Biochemist: The target is a portion of Toll-like receptor 3: MKIPSNLSLDTQVLLLQSNLISHTNGELEALVNLTELDFSQNNFSTVEAVGLRSMNHLTTLHLEENQITELPDFCLKNLSNLQELYINHNRINSISAQRLEVFTTC

The starting binder is an antibody Fv: VH: EVQLEQSGAELMKPGASVKISCKATGYTYNNYYMEWIKQRPGHSLEWIGEIDSFDRETYYNEKVKGKVTFTADASSNTAYMQLSSLTSEDSAVYYCARYYEYSEYWGQGTTLTVSS VL: DIELTQSPATLSVTPGDSVSLSCRASQSVNYYIHWYQQKSHESPRLLIKYAKLRASGIPSRFSGSGSGTDFTLSINSVETEDFGVYFCQQRYDDPYTFGGGTKLDIK

Where do they meet?

Structural biologist: All structures and outcomes here are computed, not measured. Numbering is sequential along each chain; H: and L: mark the binder's heavy and light chains, and target residues have no prefix.

The site is mostly loops. H:E50, H:Y59 and L:Y96 surround the target's K2, while H:Y33 lies against K2, H23 and N25. H:Y99 and L:K49 engage E29, H:Y102 reaches R53, and light-chain tyrosines hydrogen-bond to the backbone of S5, L7 and G26.

Biochemist: Should I expect the first trial, H:Y99G, to boost binding?

Structural biologist: No, expect a steep decline. This CDR-H3 tyrosine rests on N25 and G26 and hydrogen-bonds to E29. Glycine has neither ring nor hydroxyl, which probably explains the loss, though the variant cannot be placed reliably on the target.

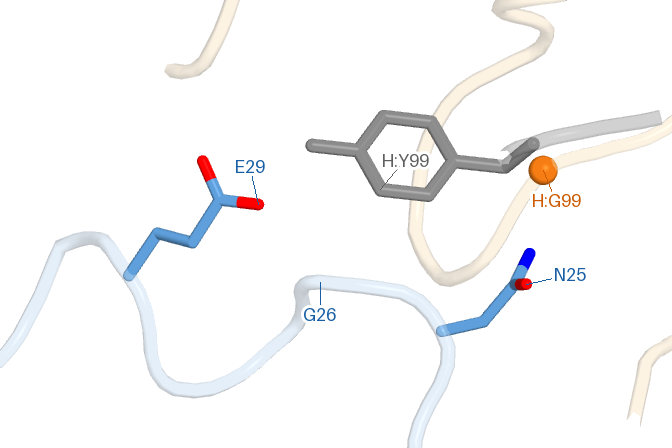
H:Y99G is overlaid on the parent's pose, with the old side chain gray, the new residue orange and target residues N25, G26 and E29 blue. The close-ups each come from a single predicted structure, whose polar contacts are dashed; the discussion ignores those that don't recur across predictions.

Biochemist: Is binding impaired by H:T28R?

Structural biologist: Not at all; it's predicted to be enhanced. The CDR-H1 threonine has no stable contact, whereas the longer arginine forms a salt bridge with E48, a plausible source of the gain. H:Y29 also settles against E48 and H:Y33 bonds to the M1 backbone, while L:N30 loses its bond to L7. H:T28R joins the parent sequence, the running best on which each trial builds.

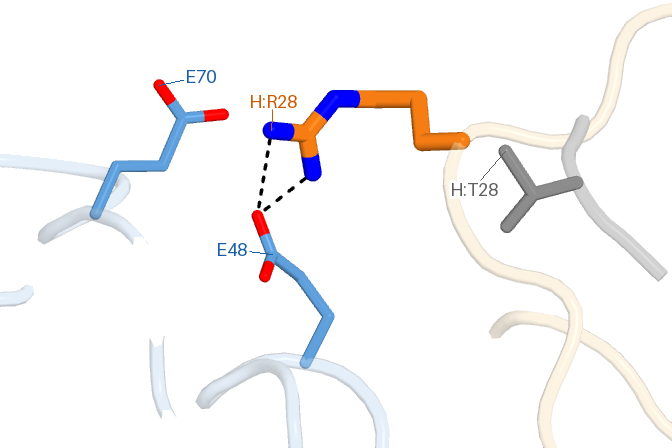
H:T28R is shown with E48 and E70, the old binder overlaid on the new pose.

Biochemist: Would H:Y99R hurt how this binder sticks to the target?

Structural biologist: Yes, it's predicted to hurt badly. Arginine makes a salt bridge with E29 but gives up the ring's packing on N25 and G26. The binder shifts, gaining hydrogen bonds to N25 and E27, while H:Y29 leaves E48 and H:Y33 leaves M1 and H23. Charge pairing apparently cannot replace the tyrosine's fit.

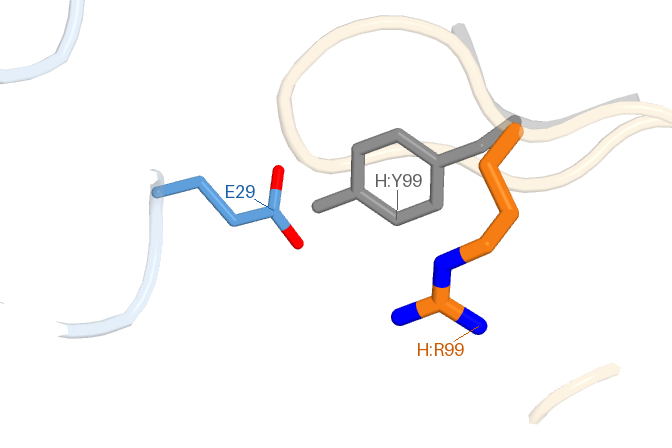
H:Y99R is shown with E29, the old binder overlaid on the new pose.

Biochemist: What is the net effect of adding H:D55Y to the parent sequence?

Structural biologist: A large net loss in predicted binding. This CDR-H2 aspartate only grazes M1, and no dependable pose emerges with tyrosine. The extra bulk or lost charge may matter, but the contacts don't settle it.

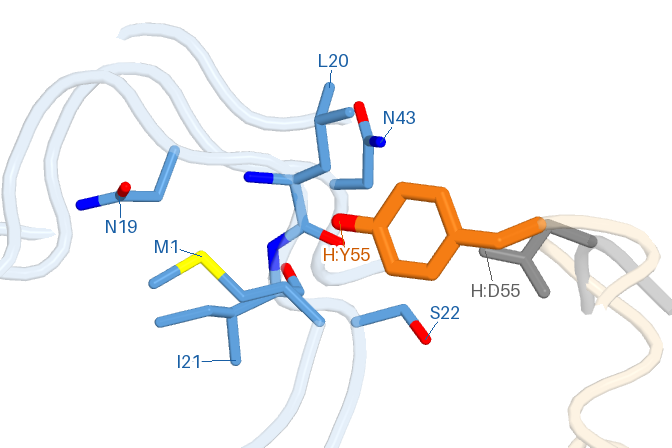
H:D55Y is overlaid on the parent's pose beside M1, N19, L20, I21, S22 and N43.

Biochemist: What verdict would you give H:N31L?

Structural biologist: Unfavourable; predicted binding goes down. The CDR-H1 asparagine sits against H23 and hydrogen-bonds to S45. Leucine's side chain cannot make that bond and finds no lasting contact, and H:Y33 loses its bond to M1. New contacts from L:N30 to L7 and L:Y92 to S5 apparently don't compensate.

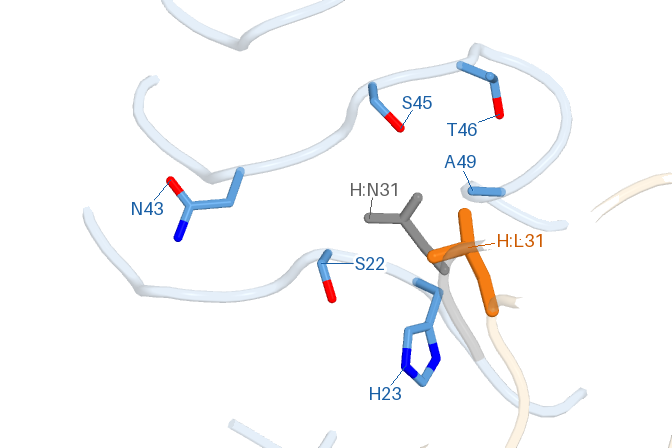
H:N31L is shown with S22, H23, N43, S45, T46 and A49.

Biochemist: Suppose someone swaps in H:Y102I. Is that an upgrade?

Structural biologist: No, the prediction is more of a wash. The CDR-H3 tyrosine lies against E29 and R53 and bonds to the backbone of L52 and R53. Isoleucine keeps none of this, and the binder adopts a different pose. The contacts don't explain why that costs so little. The parent sequence stands.

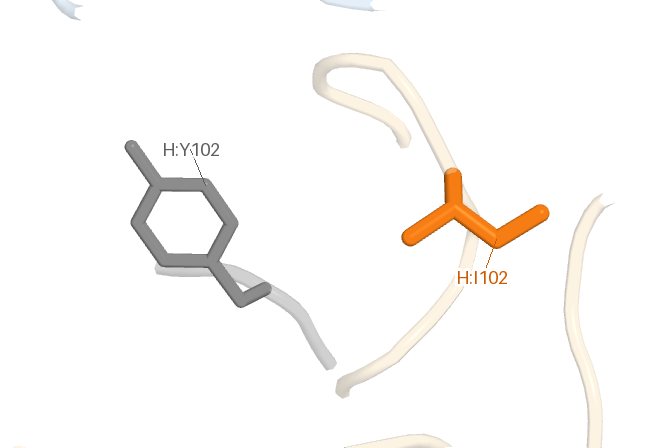
H:Y102I is shown with the old binder overlaid on the new pose and no target residue close enough to draw.

Biochemist: Should I expect H:D52Y to boost binding?

Structural biologist: No, expect a decline. The CDR-H2 aspartate brushes M1, S22 and H23. Tyrosine packs against H23, but H:N31 loses its own packing there and H:F54 comes off S22. The ring seems to gain its place at its neighbours' expense.

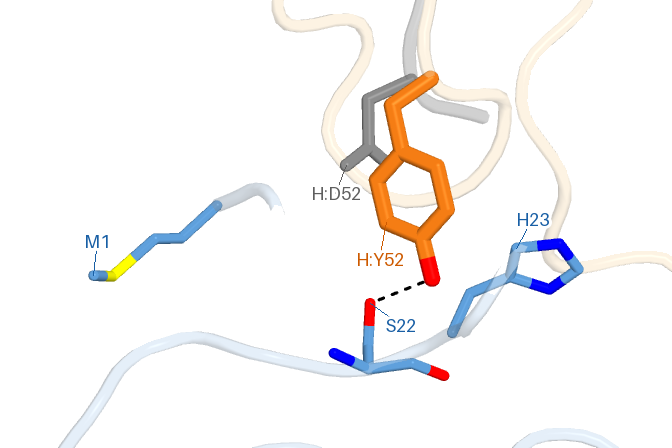
H:D52Y is shown with M1, S22 and H23.

Biochemist: Is binding impaired by H:Y102G?

Structural biologist: Yes, it's predicted to be impaired. The tyrosine's contacts with E29, L52 and R53 vanish and the pose shifts. H:N31, H:F54 and H:Y100 gain contacts, but H:Y33 leaves M1 and H23, and H:Y99 leaves N25. Since isoleucine sheds the tyrosine's contacts without penalty, glycine's flexibility may be the problem.

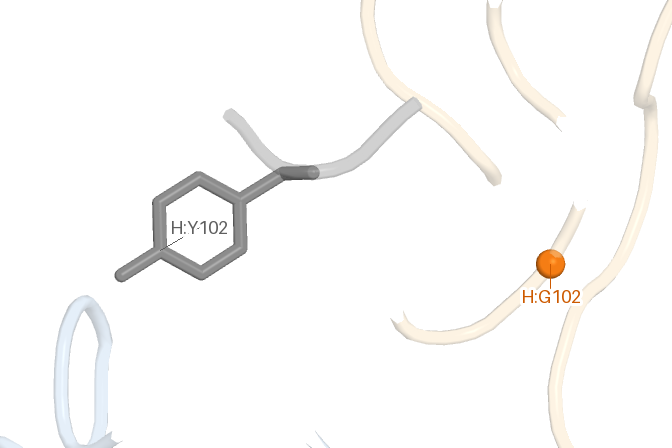
H:Y102G is shown with the old binder overlaid on the new pose and no target residue within drawing range.

Biochemist: Would H:N31D hurt binding?

Structural biologist: Yes, it's predicted to hurt. Aspartate only skims S22, H23 and S45, losing the asparagine's packing and hydrogen bond, although L:Y92 gains packing on S5. Together with leucine, this suggests the position wants a neutral amide that can donate a hydrogen bond.

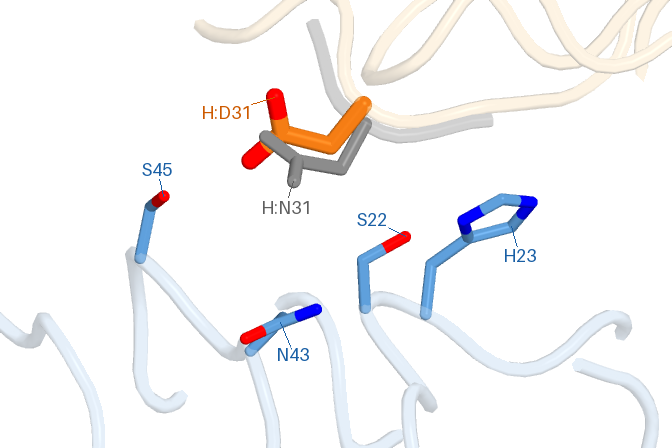
H:N31D is shown with S22, H23, N43 and S45.

Biochemist: What is the net effect of H:Y102E?

Structural biologist: A net gain in predicted binding. Glutamate gives up the tyrosine's backbone bonds and packing on E29 but stays against R53, and H:E101 now joins it there. Acidic side chains plausibly suit that positive arginine, an attraction neither isoleucine nor glycine offers. The parent sequence becomes H:T28R + H:Y102E.

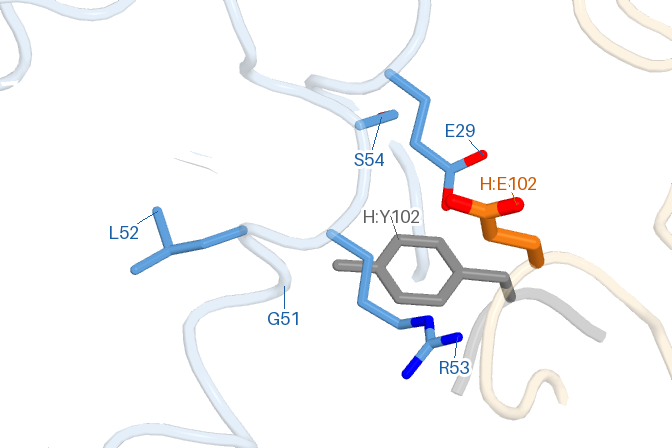
H:Y102E is shown with E29, G51, L52, R53 and S54.

Biochemist: What verdict would you give L:D94E?

Structural biologist: Neutral; predicted binding is flat. The CDR-L3 aspartate has no persistent contact, while the longer glutamate forms a salt bridge with K2. That lysine already pairs with H:E50, so another acid may add little. The substitution isn't kept.

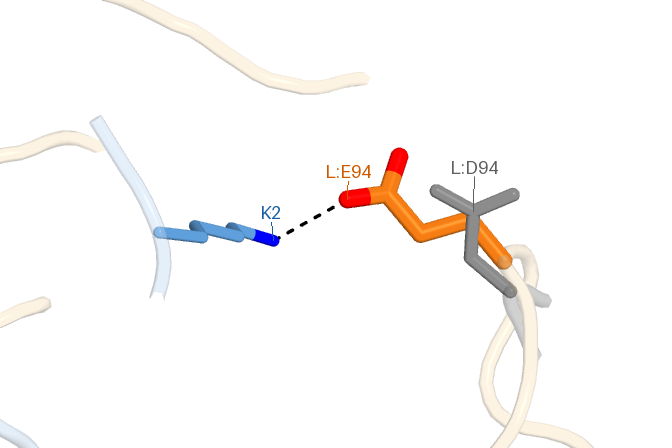
L:D94E is shown with K2.

Biochemist: Suppose someone swaps in L:R91K. Is that an upgrade?

Structural biologist: No, likely a wash. The CDR-L3 arginine just brushes S5, and lysine makes no stable contact. With the charge preserved, there is probably little to lose. Arginine stays.

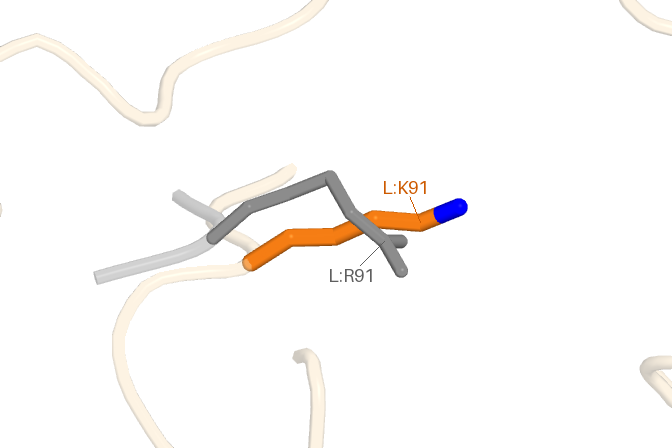
L:R91K is shown with no target residue near enough to draw.

Biochemist: Should I expect L:Y31M to boost binding?

Structural biologist: No, expect a decline. This CDR-L1 tyrosine rests on L9 and A30 and hydrogen-bonds to the L7 backbone. Methionine retains only the L9 contact, so a flexible hydrophobic chain seems to do just part of the job.

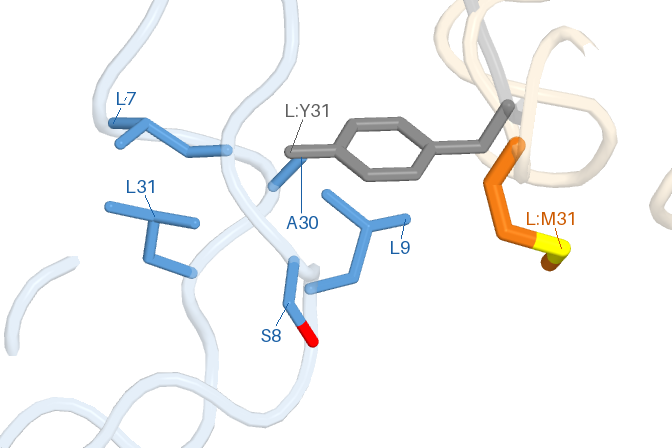
L:Y31M is shown with target residues L7, S8, L9, A30 and L31.

Biochemist: Is binding impaired by L:Y31I?

Structural biologist: Yes, modelled binding is impaired. Branched isoleucine likewise keeps L9 but loses A30 and the bond to L7. Both replacements point to a need for tyrosine's broad ring and hydrogen-bonding tip.

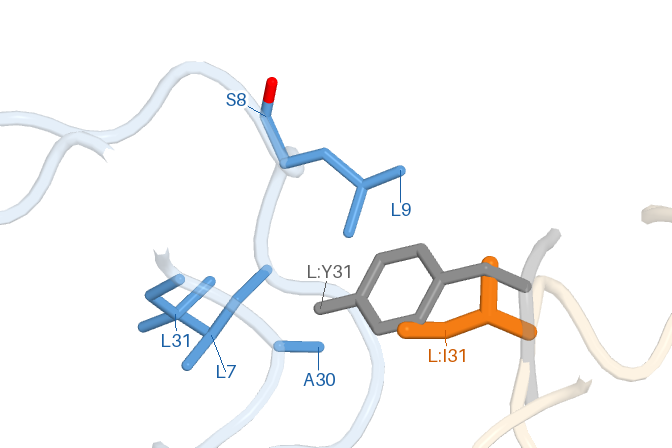
L:Y31I is shown with target residues L7, S8, L9, A30 and L31.

Biochemist: Would H:Y33T hurt how the binder sticks?

Structural biologist: No, it's predicted to help, actually. The CDR-H1 tyrosine lies across K2, H23 and N25. Threonine instead hydrogen-bonds to H23 and N25, and its backbone also bonds to H23. H:N31 gains packing on S22, while H:D52 loses the hold it has on H23 in the parent and L:Y50 loses a bond to the E27 backbone. A small hydroxyl side chain seems to suit this polar patch better than a ring. The parent sequence takes on H:Y33T.

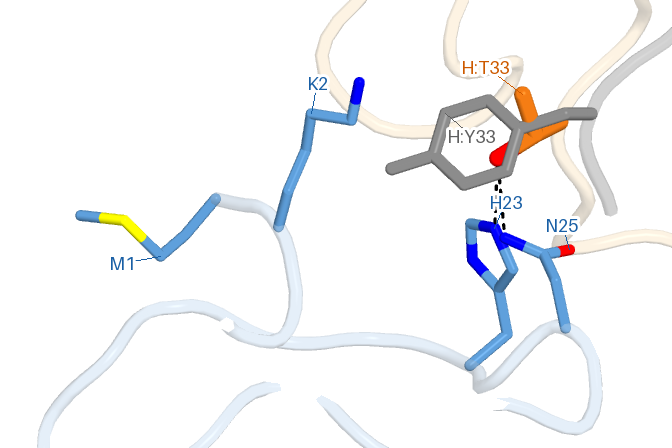
H:Y33T is shown with M1, K2, H23 and N25.

Biochemist: What is the net effect of H:Y32M?

Structural biologist: A net loss in predicted binding. Either residue at this CDR-H1 position only grazes H23, and H:E102 picks up packing on R53, so the contacts don't explain it. The ring may help shape the loop.

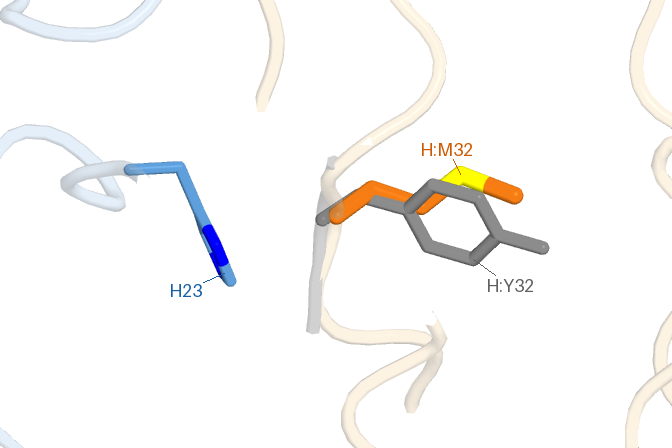
H:Y32M is shown with H23.

Biochemist: What verdict would you give H:Y59M?

Structural biologist: Neutral; computed binding is flat. Methionine drops the CDR-H2 tyrosine's packing against K2, while H:E102 gains packing on R53. The ring may be dispensable because K2 retains its polar partners. The parent sequence is unchanged.

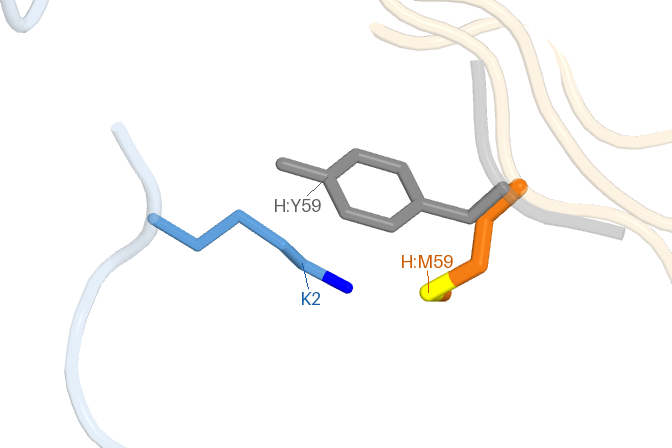
H:Y59M is shown with K2.

Biochemist: Suppose someone swaps in L:Y92H. Is that an upgrade?

Structural biologist: No, expect a wash. This CDR-L3 position bonds to S5 through its backbone, which histidine does too, probably explaining the tolerance. L:Y32 and L:Y50 gain bonds to the backbone of N6 and G26, respectively, without evident benefit. Tyrosine stays.

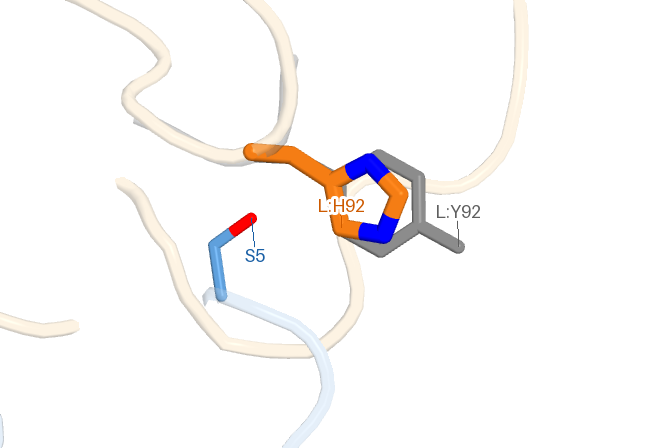
L:Y92H is shown with S5.

Biochemist: Which design comes out best overall?

Structural biologist: H:T28R + H:Y33T + H:Y102E, predicted to bind far better than the start: VH: EVQLEQSGAELMKPGASVKISCKATGYRYNNYTMEWIKQRPGHSLEWIGEIDSFDRETYYNEKVKGKVTFTADASSNTAYMQLSSLTSEDSAVYYCARYYEESEYWGQGTTLTVSS VL: DIELTQSPATLSVTPGDSVSLSCRASQSVNYYIHWYQQKSHESPRLLIKYAKLRASGIPSRFSGSGSGTDFTLSINSVETEDFGVYFCQQRYDDPYTFGGGTKLDIK

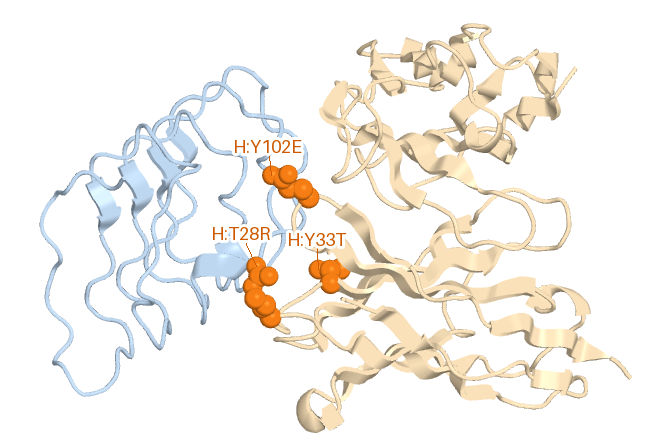
The final complex is shown with the target pale blue, the binder pale orange and side chains that differ from the start as orange spheres.

Biochemist: So what does this target want from a binder?

Structural biologist: The predictions favour compact, neutral hydrogen-bonding residues facing H23, N25 and S45: asparagine at H:31 and threonine at H:33. They favour tyrosine at H:99, against N25, G26 and E29, and at L:31, against L7, L9 and A30. Salt bridges from H:E50 to K2 and L:K49 to E29 persist, as do contacts from L:Y32, L:Y50 and L:Y96, though no trial tests them.

Arginine at H:28 and glutamate at H:102 are also favoured, but the charge explanation is uncertain. In the final model, H:R28 lacks its E48 salt bridge and sits near positive R53, and H:E102 lies near negative E29. Their neighbours H:Y29 and H:E101 do the packing on E48 and R53, so the benefit may be partly indirect.

The predictions argue against glycine or arginine at H:99, aliphatic replacements at L:31, leucine or aspartate at H:31, bulky tyrosine at H:52 or H:55, methionine at H:32 and glycine at H:102. The substitutions tried at H:59, L:91, L:92 and L:94 make little predicted difference, even when one adds a salt bridge.